# A minibinder on the helices of a restriction endonuclease subunit

Our target is restriction endonuclease subunit S from Pleurocapsales, possibly just one domain of it: MGIPSEIQYIIERLNIELDYIQEQTQHGLGILKPLLNRFPNNNLLVQFYGYLNNSLFVVDVYKRRIQIIIELLQQENLSSEEIQATGEELSNLQGKTIESKIGLENIIQRLEALL

Our starting design is a 94-residue minibinder: SSSSEEDEEEDAAKVAAILRRGERKFRAGEASAEELHDELFAELKEALPSAKKLIDAAGKAGKKSMEGGDVGVEDDEDFFEYLIENIKQLNKNL

Predicted complex (target, then binder):
Amino acid sequence: MGIPSEIQYIIERLNIELDYIQEQTQHGLGILKPLLNRFPNNNLLVQFYGYLNNSLFVVDVYKRRIQIIIELLQQENLSSEEIQATGEELSNLQGKTIESKIGLENIIQRLEALL
Amino acid sequence: SSSSEEDEEEDAAKVAAILRRGERKFRAGEASAEELHDELFAELKEALPSAKKLIDAAGKAGKKSMEGGDVGVEDDEDFFEYLIENIKQLNKNL
């Protein structure tokens, strides 16, 4: 066992952010579904649905990739290059997660303004 | 209402059948995962016409994520697995 503390910290932050995205997305879907029932052909609401559905899909994929990295890092005999590659992947996931969170928060604010 | 409950059961059965056919075609090598994405979403839109716009929006957003590198598709098997996950997520959210 030897997950470097820097990588462990990134994983912890990622899981927190992914849980936040999941929770906020389900909140947004809770607002959105009644609106779509009343206005099923509104293009903006339909686009929000596509984004929110994709956010849940992306969260599930990212959580699986993090789990694969955790399992890889628990192996003995990992090279420094292999460890570096996992750090780079996690840093990339962080950037994508921040972008997704910003877009999600925008959609949530717009949905809440319709209440 | 009670009609909403019956519609959900019928819709779930239709989605499950579409997924089974897609998996069979993929495992038999009859279509690439990208071809199946377009085929399965076309089948979903025909099977669930009241949700056609939502299905189209989910398909476009998911394909963009898979092609744009957001979910890190490495090969055809990954694309297929993510396609199936996207459809299952869509089914939960309809």

The site is mostly helical. Along it, the target offers hydrophobic side chains such as Val46, Tyr49, Phe57 and Val61, interspersed with the polar Asn53 and Asn54 and flanked at one end by Arg64, Arg65 and Lys96. The binder meets them with helix 3, helix 4 and the loop between.

All structures and outcomes here are computed, and none has been tested by experiment. Each round makes substitutions in the binder and is compared with the incumbent, the best design so far.

## The loop and its flanking helices

Round 1 brings Ala61Pro + Val71Leu + Glu85Asp, and the modelled interaction gets much weaker. No reliable bound arrangement emerges. In the starting design, Ala61 rests against the target's Asn54, Val71 against its Phe57 and Val61, and Glu85 forms a salt bridge with its Arg64. Proline is a natural suspect, since it disrupts helical hydrogen bonding, but we cannot separate the three changes.

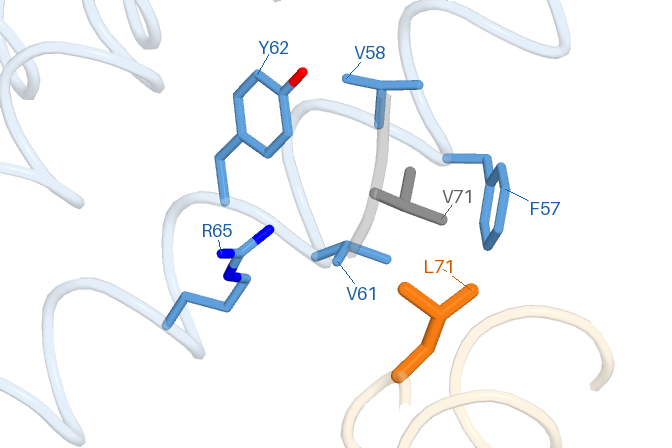
Val71Leu laid onto the earlier pose near target Phe57 and Val61, with the old side chain gray, the new one orange and target residues blue. Throughout, dashed lines are the polar contacts of just the one model drawn; the text goes by what most predictions agree on, which may be fewer bonds.

With Lys53Ala + Gly69Asp + Val71Leu in round 2, the modelled interaction gets stronger. Leu71 keeps valine's contacts, including a backbone hydrogen bond to the target's Arg65, and also reaches its Val58. Asp69 adds a salt bridge to the existing backbone bond with target Lys96, while Ala53 still touches target Val46. Fuller packing and charge pairing may both help. All three substitutions carry forward.

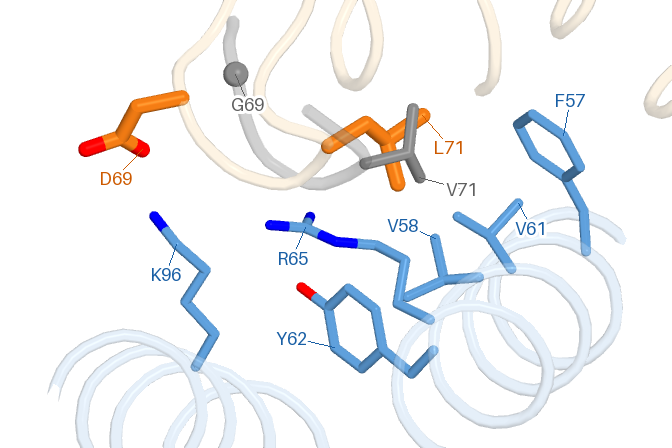
Val71Leu and Gly69Asp with target Phe57, Val58, Val61 and Lys96.

Round 3 tries Ala57Leu + Ala61Leu + Asn93Tyr, and the modelled interaction weakens sharply. The binder's position becomes uncertain. The alanines lie close against the target, at Val46 and at Gly50 and Asn54 respectively, while Asn93 hydrogen-bonds to its Asn53. Enlarging all three may crowd the interface.

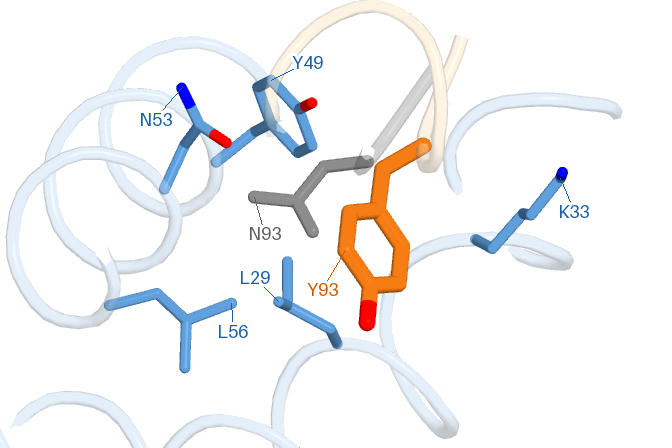
Asn93Tyr with target Lys33, Tyr49 and Asn53.

Ala57Ile + Ala58Leu + Glu85Arg, in round 4, gives a far weaker modelled interaction. Again there is no dependable pose. Ala58 only grazes the target's Gly50 and Asn53, but that need not mean there is room for leucine. Arginine at 85 also replaces the partner of target Arg64 with a like charge.

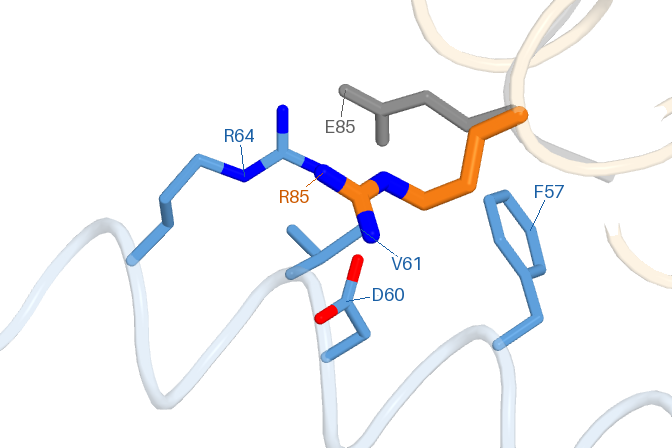
Glu85Arg laid onto the earlier pose near target Asp60 and Arg64.

## Around the target's Phe57 and Gly50

In round 5, Ala53Glu + Gln89Met strengthens the modelled interaction. Glu53 still meets the target's Val46, and Met89 covers its Leu56 and Phe57 as glutamine did. The binder's Leu90 loses touch with target Asn53. No new contact explains the gain, though methionine's nonpolar chain may suit that hydrophobic patch better than an amide. The incumbent takes both changes.

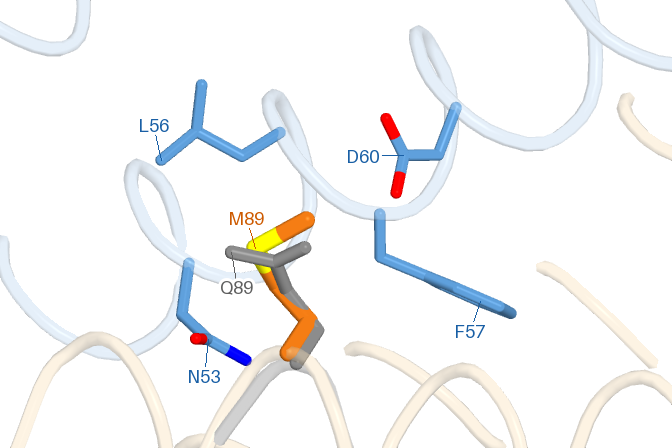
Gln89Met with target Leu56 and Phe57.

Round 6 introduces Ala61Phe + Asp78Glu + Asn86Ala, and the modelled interaction grows stronger. Where alanine reached only the target's Asn54, Phe61 spreads across Gln47, Gly50 and Tyr51 too. Glycine has no side chain, so it plausibly leaves a hollow for a flat ring.

Ala86 gives up a hydrogen bond to target Asn53 but stays against Phe57, and Glu78 just brushes target Arg65. Elsewhere, the binder's Tyr82 gains a hydrogen bond to that arginine, and its Leu71 reaches target Tyr62. Credit belongs to the set, which becomes the incumbent.

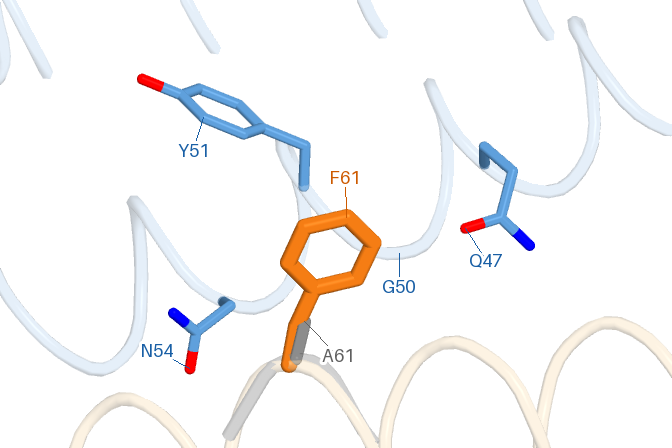
Ala61Phe with target Gln47, Gly50, Tyr51 and Asn54.

For round 7 we have Phe61Lys + Ala86Glu + Leu94Phe, and a much weaker modelled interaction. The model cannot place the binder with confidence. Charges now replace the ring over the target's Gly50 and the methyl group against its Phe57, and burying them could be costly. The binder's terminal Leu94 had only skimmed target Tyr49.

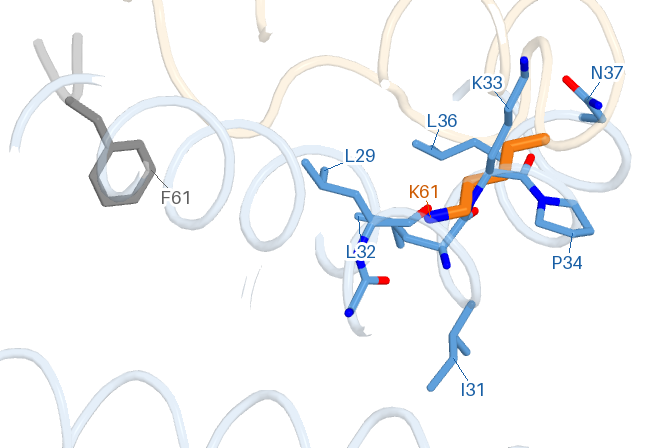
Phe61Lys laid onto the earlier pose, with target residues including Leu29, Leu32, Lys33 and Leu36.

## The target's Asn54 and the surrounding surface

Round 8 pairs Ser65His + Leu94Val, and the modelled interaction gets markedly weaker. His65 touches the target's Asn54 but lacks serine's hydrogen bond, while Val94 remains peripheral. Other contacts disappear too: binder Phe61 with target Gln47, binder Leu71 with target Tyr62, and the bond from binder Tyr82 to target Arg65. The larger histidine may be nudging the helices out of their fit.

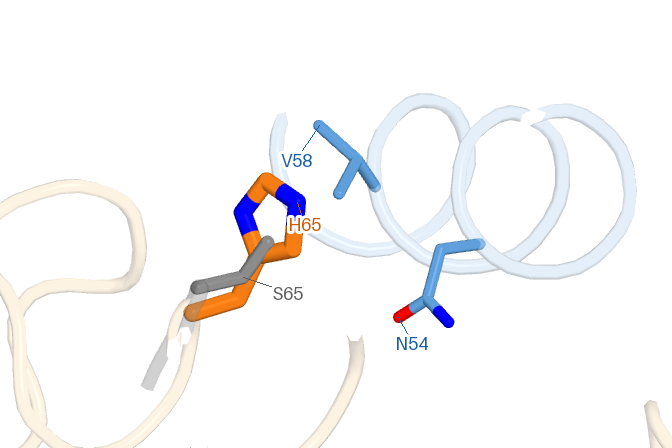
Ser65His with target Asn54 and Val58.

Under Phe61Ile + Leu94Phe in round 9, the modelled interaction weakens. Ile61 still covers the target's Gly50, Tyr51 and Asn54 but falls short of Gln47. Phe94 makes only glancing contact with target Lys33 and Tyr49. Hydrophobicity alone seems insufficient at 61, where reach and shape may also matter.

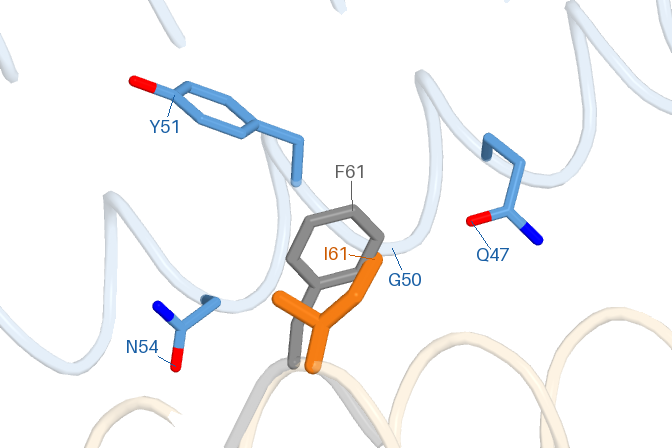
Phe61Ile with target Gln47, Gly50, Tyr51 and Asn54.

Round 10, Ala58Leu + Tyr82Gln, leaves the modelled interaction far weaker. No convincing complex forms. Tyr82 lies against the target's Phe57 and Val61 while hydrogen-bonding to its Arg65, a double role that glutamine would struggle to fill. But leucine at 58 also featured in round 4, so crowding there is another possibility.

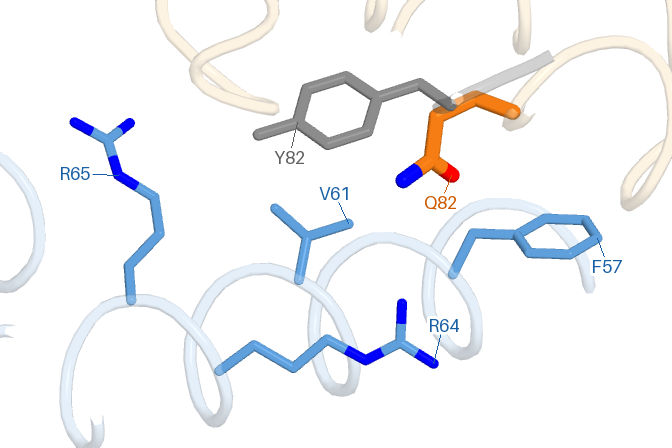
Tyr82Gln with target Phe57, Val61 and Arg65.

The modelled interaction gets weaker with round 11's Phe61Met + Leu71Met + Glu85Gln. Each position gives something up. Met61 misses the target's Gln47, Met71 misses its Tyr62, and neutral Gln85 stays on its Phe57 but cannot form the salt bridge with Arg64. Any of these losses could contribute.

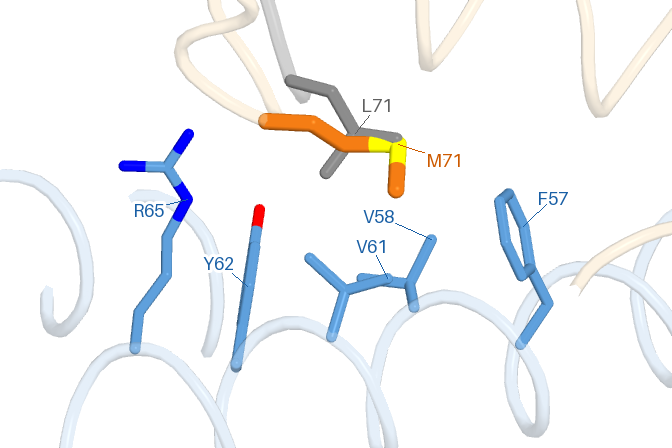
Leu71Met with target Phe57, Val61, Tyr62 and Arg65.

## The loop and the end of helix 4

Round 12 combines Asp70Pro + Asn93Asp + Leu94Met, and the modelled interaction falls off steeply. The binder has no trustworthy placement. Asp70 uses its backbone to hydrogen-bond with the target's Tyr62, and proline both restricts the backbone and removes its amide hydrogen. Aspartate at 93 loses asparagine's side-chain donor, which may matter for the bond to target Asn53.

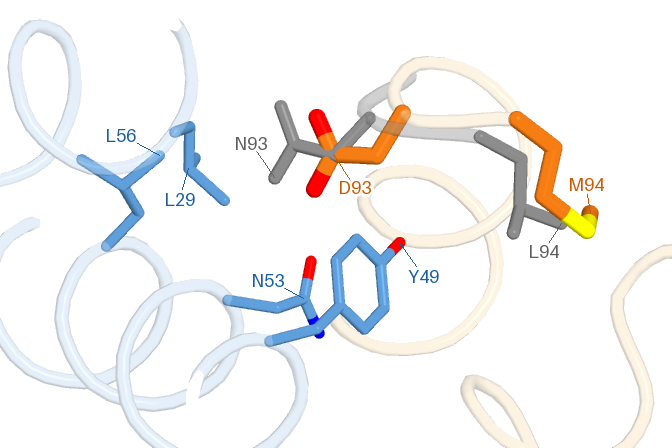
Asn93Asp and Leu94Met laid onto the earlier pose near target Tyr49 and Asn53.

Next, round 13 makes Ala57Ile + Asp69Asn + Leu94Glu, and the modelled interaction is much weaker. The pose is unresolved. By now Asp69 holds the target's Lys96 only through its backbone, which asparagine could also do, and Leu94 is marginal. Suspicion falls on position 57, against target Val46: every enlargement there has accompanied an uncertain pose, though always alongside other changes.

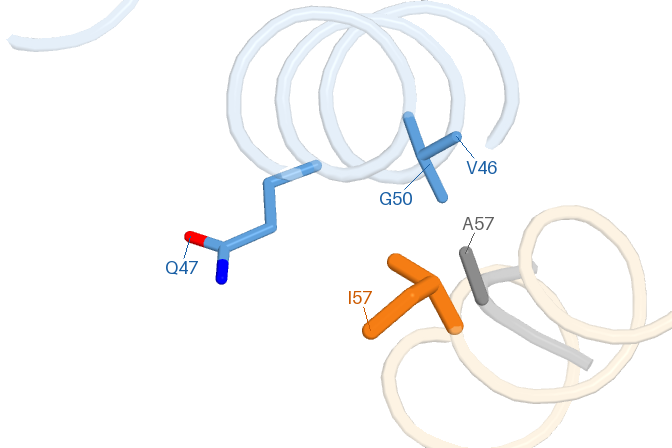
Ala57Ile with target Val46, Gln47 and Gly50.

## The packing faces of helices 3 and 4

Phe61Ser + Gly62Gln + Met89Leu weakens the modelled interaction in round 14. Ser61 retains only the target's Asn54, and Gln62, like glycine before it, hardly engages that residue. Leu89 keeps methionine's partners, but binder Leu71 slips off target Tyr62 and binder Glu85 off target Phe57. Losing the ring's broad coverage is a likely contributor.

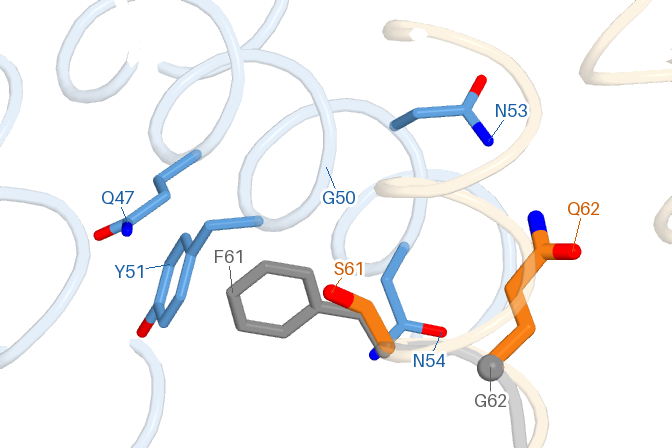
Phe61Ser and Gly62Gln with target Gly50, Tyr51 and Asn54.

In round 15 the substitutions are Leu54Lys + Met89Tyr, and the modelled interaction gets weaker. Tyr89 keeps the target's Leu56 and Phe57 and even adds a hydrogen bond to its Asp60. However, Lys54 drops target Val46 from the hydrophobic cluster that leucine shared with target Leu36 and Tyr49, and binder Leu71 loses target Tyr62. The new bond apparently does not make up for the lost packing.

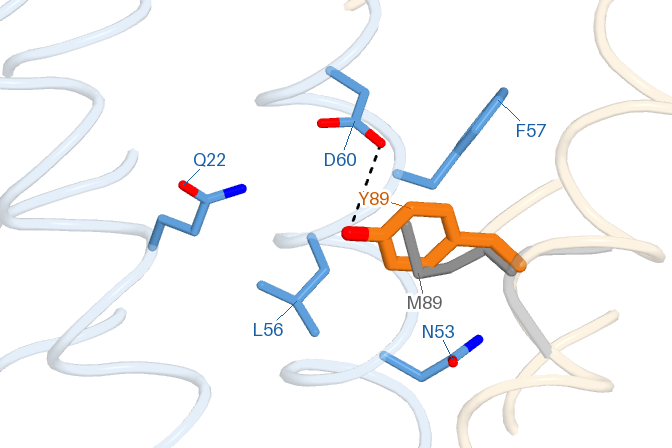
Met89Tyr with target Leu56, Phe57 and Asp60.

Round 16 tests Phe61Met + Glu85Asp + Met89Gln, and a weaker modelled interaction results. Asp85 preserves the salt bridge with the target's Arg64, Gln89 keeps its Leu56 and Phe57, and binder Asp70 gains a backbone bond to target Lys96. Met61, though, again misses target Gln47. That shorter reach and the more polar residue at 89 are plausible costs.

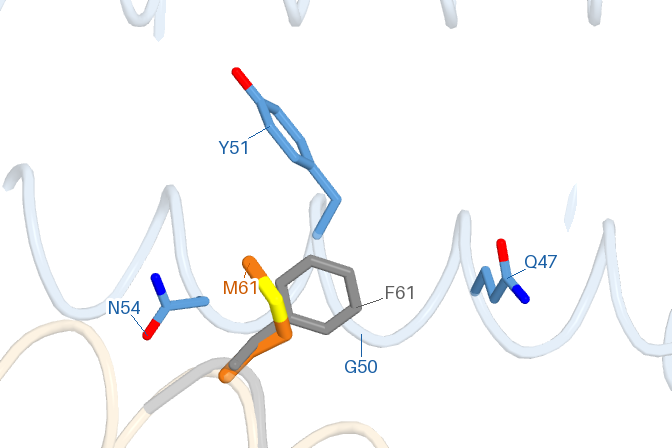
Phe61Met with target Gln47, Gly50, Tyr51 and Asn54.

With Leu71Asp + Glu85Trp + Asn93Ile in round 17, the modelled interaction becomes far weaker. No credible pose remains. Aspartate puts a charge where leucine nestled among the target's Phe57, Val61 and Tyr62. Meanwhile, tryptophan cannot make the salt bridge to its Arg64, nor isoleucine the side-chain bond to its Asn53. All three changes look chemically mismatched.

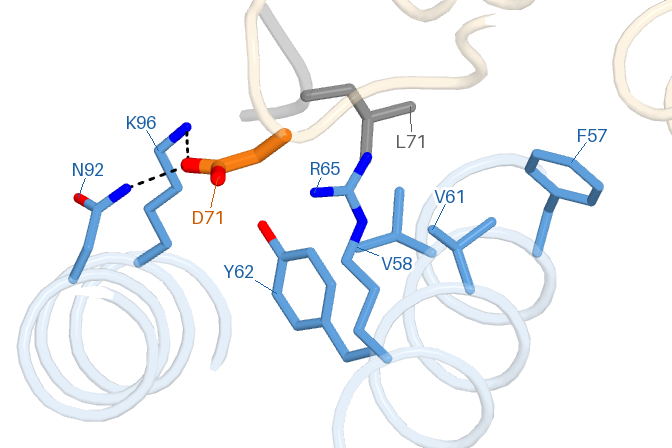
Leu71Asp with target Phe57, Val61, Tyr62 and Arg65.

## What this surface asks of a binder

The best design is the incumbent from round 6: SSSSEEDEEEDAAKVAAILRRGERKFRAGEASAEELHDELFAELKEALPSAKELIDAAGKFGKKSMEGDDLGVEDDEEFFEYLIEAIKMLNKNL

It carries Lys53Glu + Ala61Phe + Gly69Asp + Val71Leu + Asp78Glu + Asn86Ala + Gln89Met. Its interface is confidently modelled, and its predicted interaction is far stronger than that of the starting design.

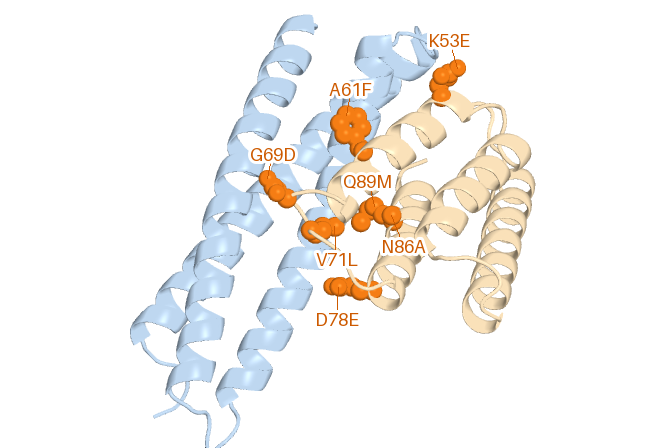
The final complex, with the target pale blue, the binder pale orange and side chains that differ from the start as orange spheres.

Because substitutions always came in groups, preferences at single positions are inferences. The predictions favor two hydrophobic regions. On the binder's helix 3, Leu54 joins the target's Leu36, Val46 and Tyr49, while a flat Phe61 lies over its Gly50 and Tyr51. From the loop and helix 4, the binder's Leu71, Tyr82, Ala86 and Met89 surround the target's Phe57.

Around this packing, the predictions favor well-placed polar partners: binder Ser65 for target Asn54, binder Asn93 for target Asn53, binder Glu85 for target Arg64, and binder Tyr82 for target Arg65. The backbone of binder residues 69 to 71 supplies hydrogen bonds to the target's Lys96, Tyr62 and Arg65.

They argue against bulk at binder positions 57, 58 and 65, charges at the packing positions 54, 61, 71 and 86, and proline at 61 or 70. Position 94 stays at the edge of the interface, and no design that changed it improved on the incumbent.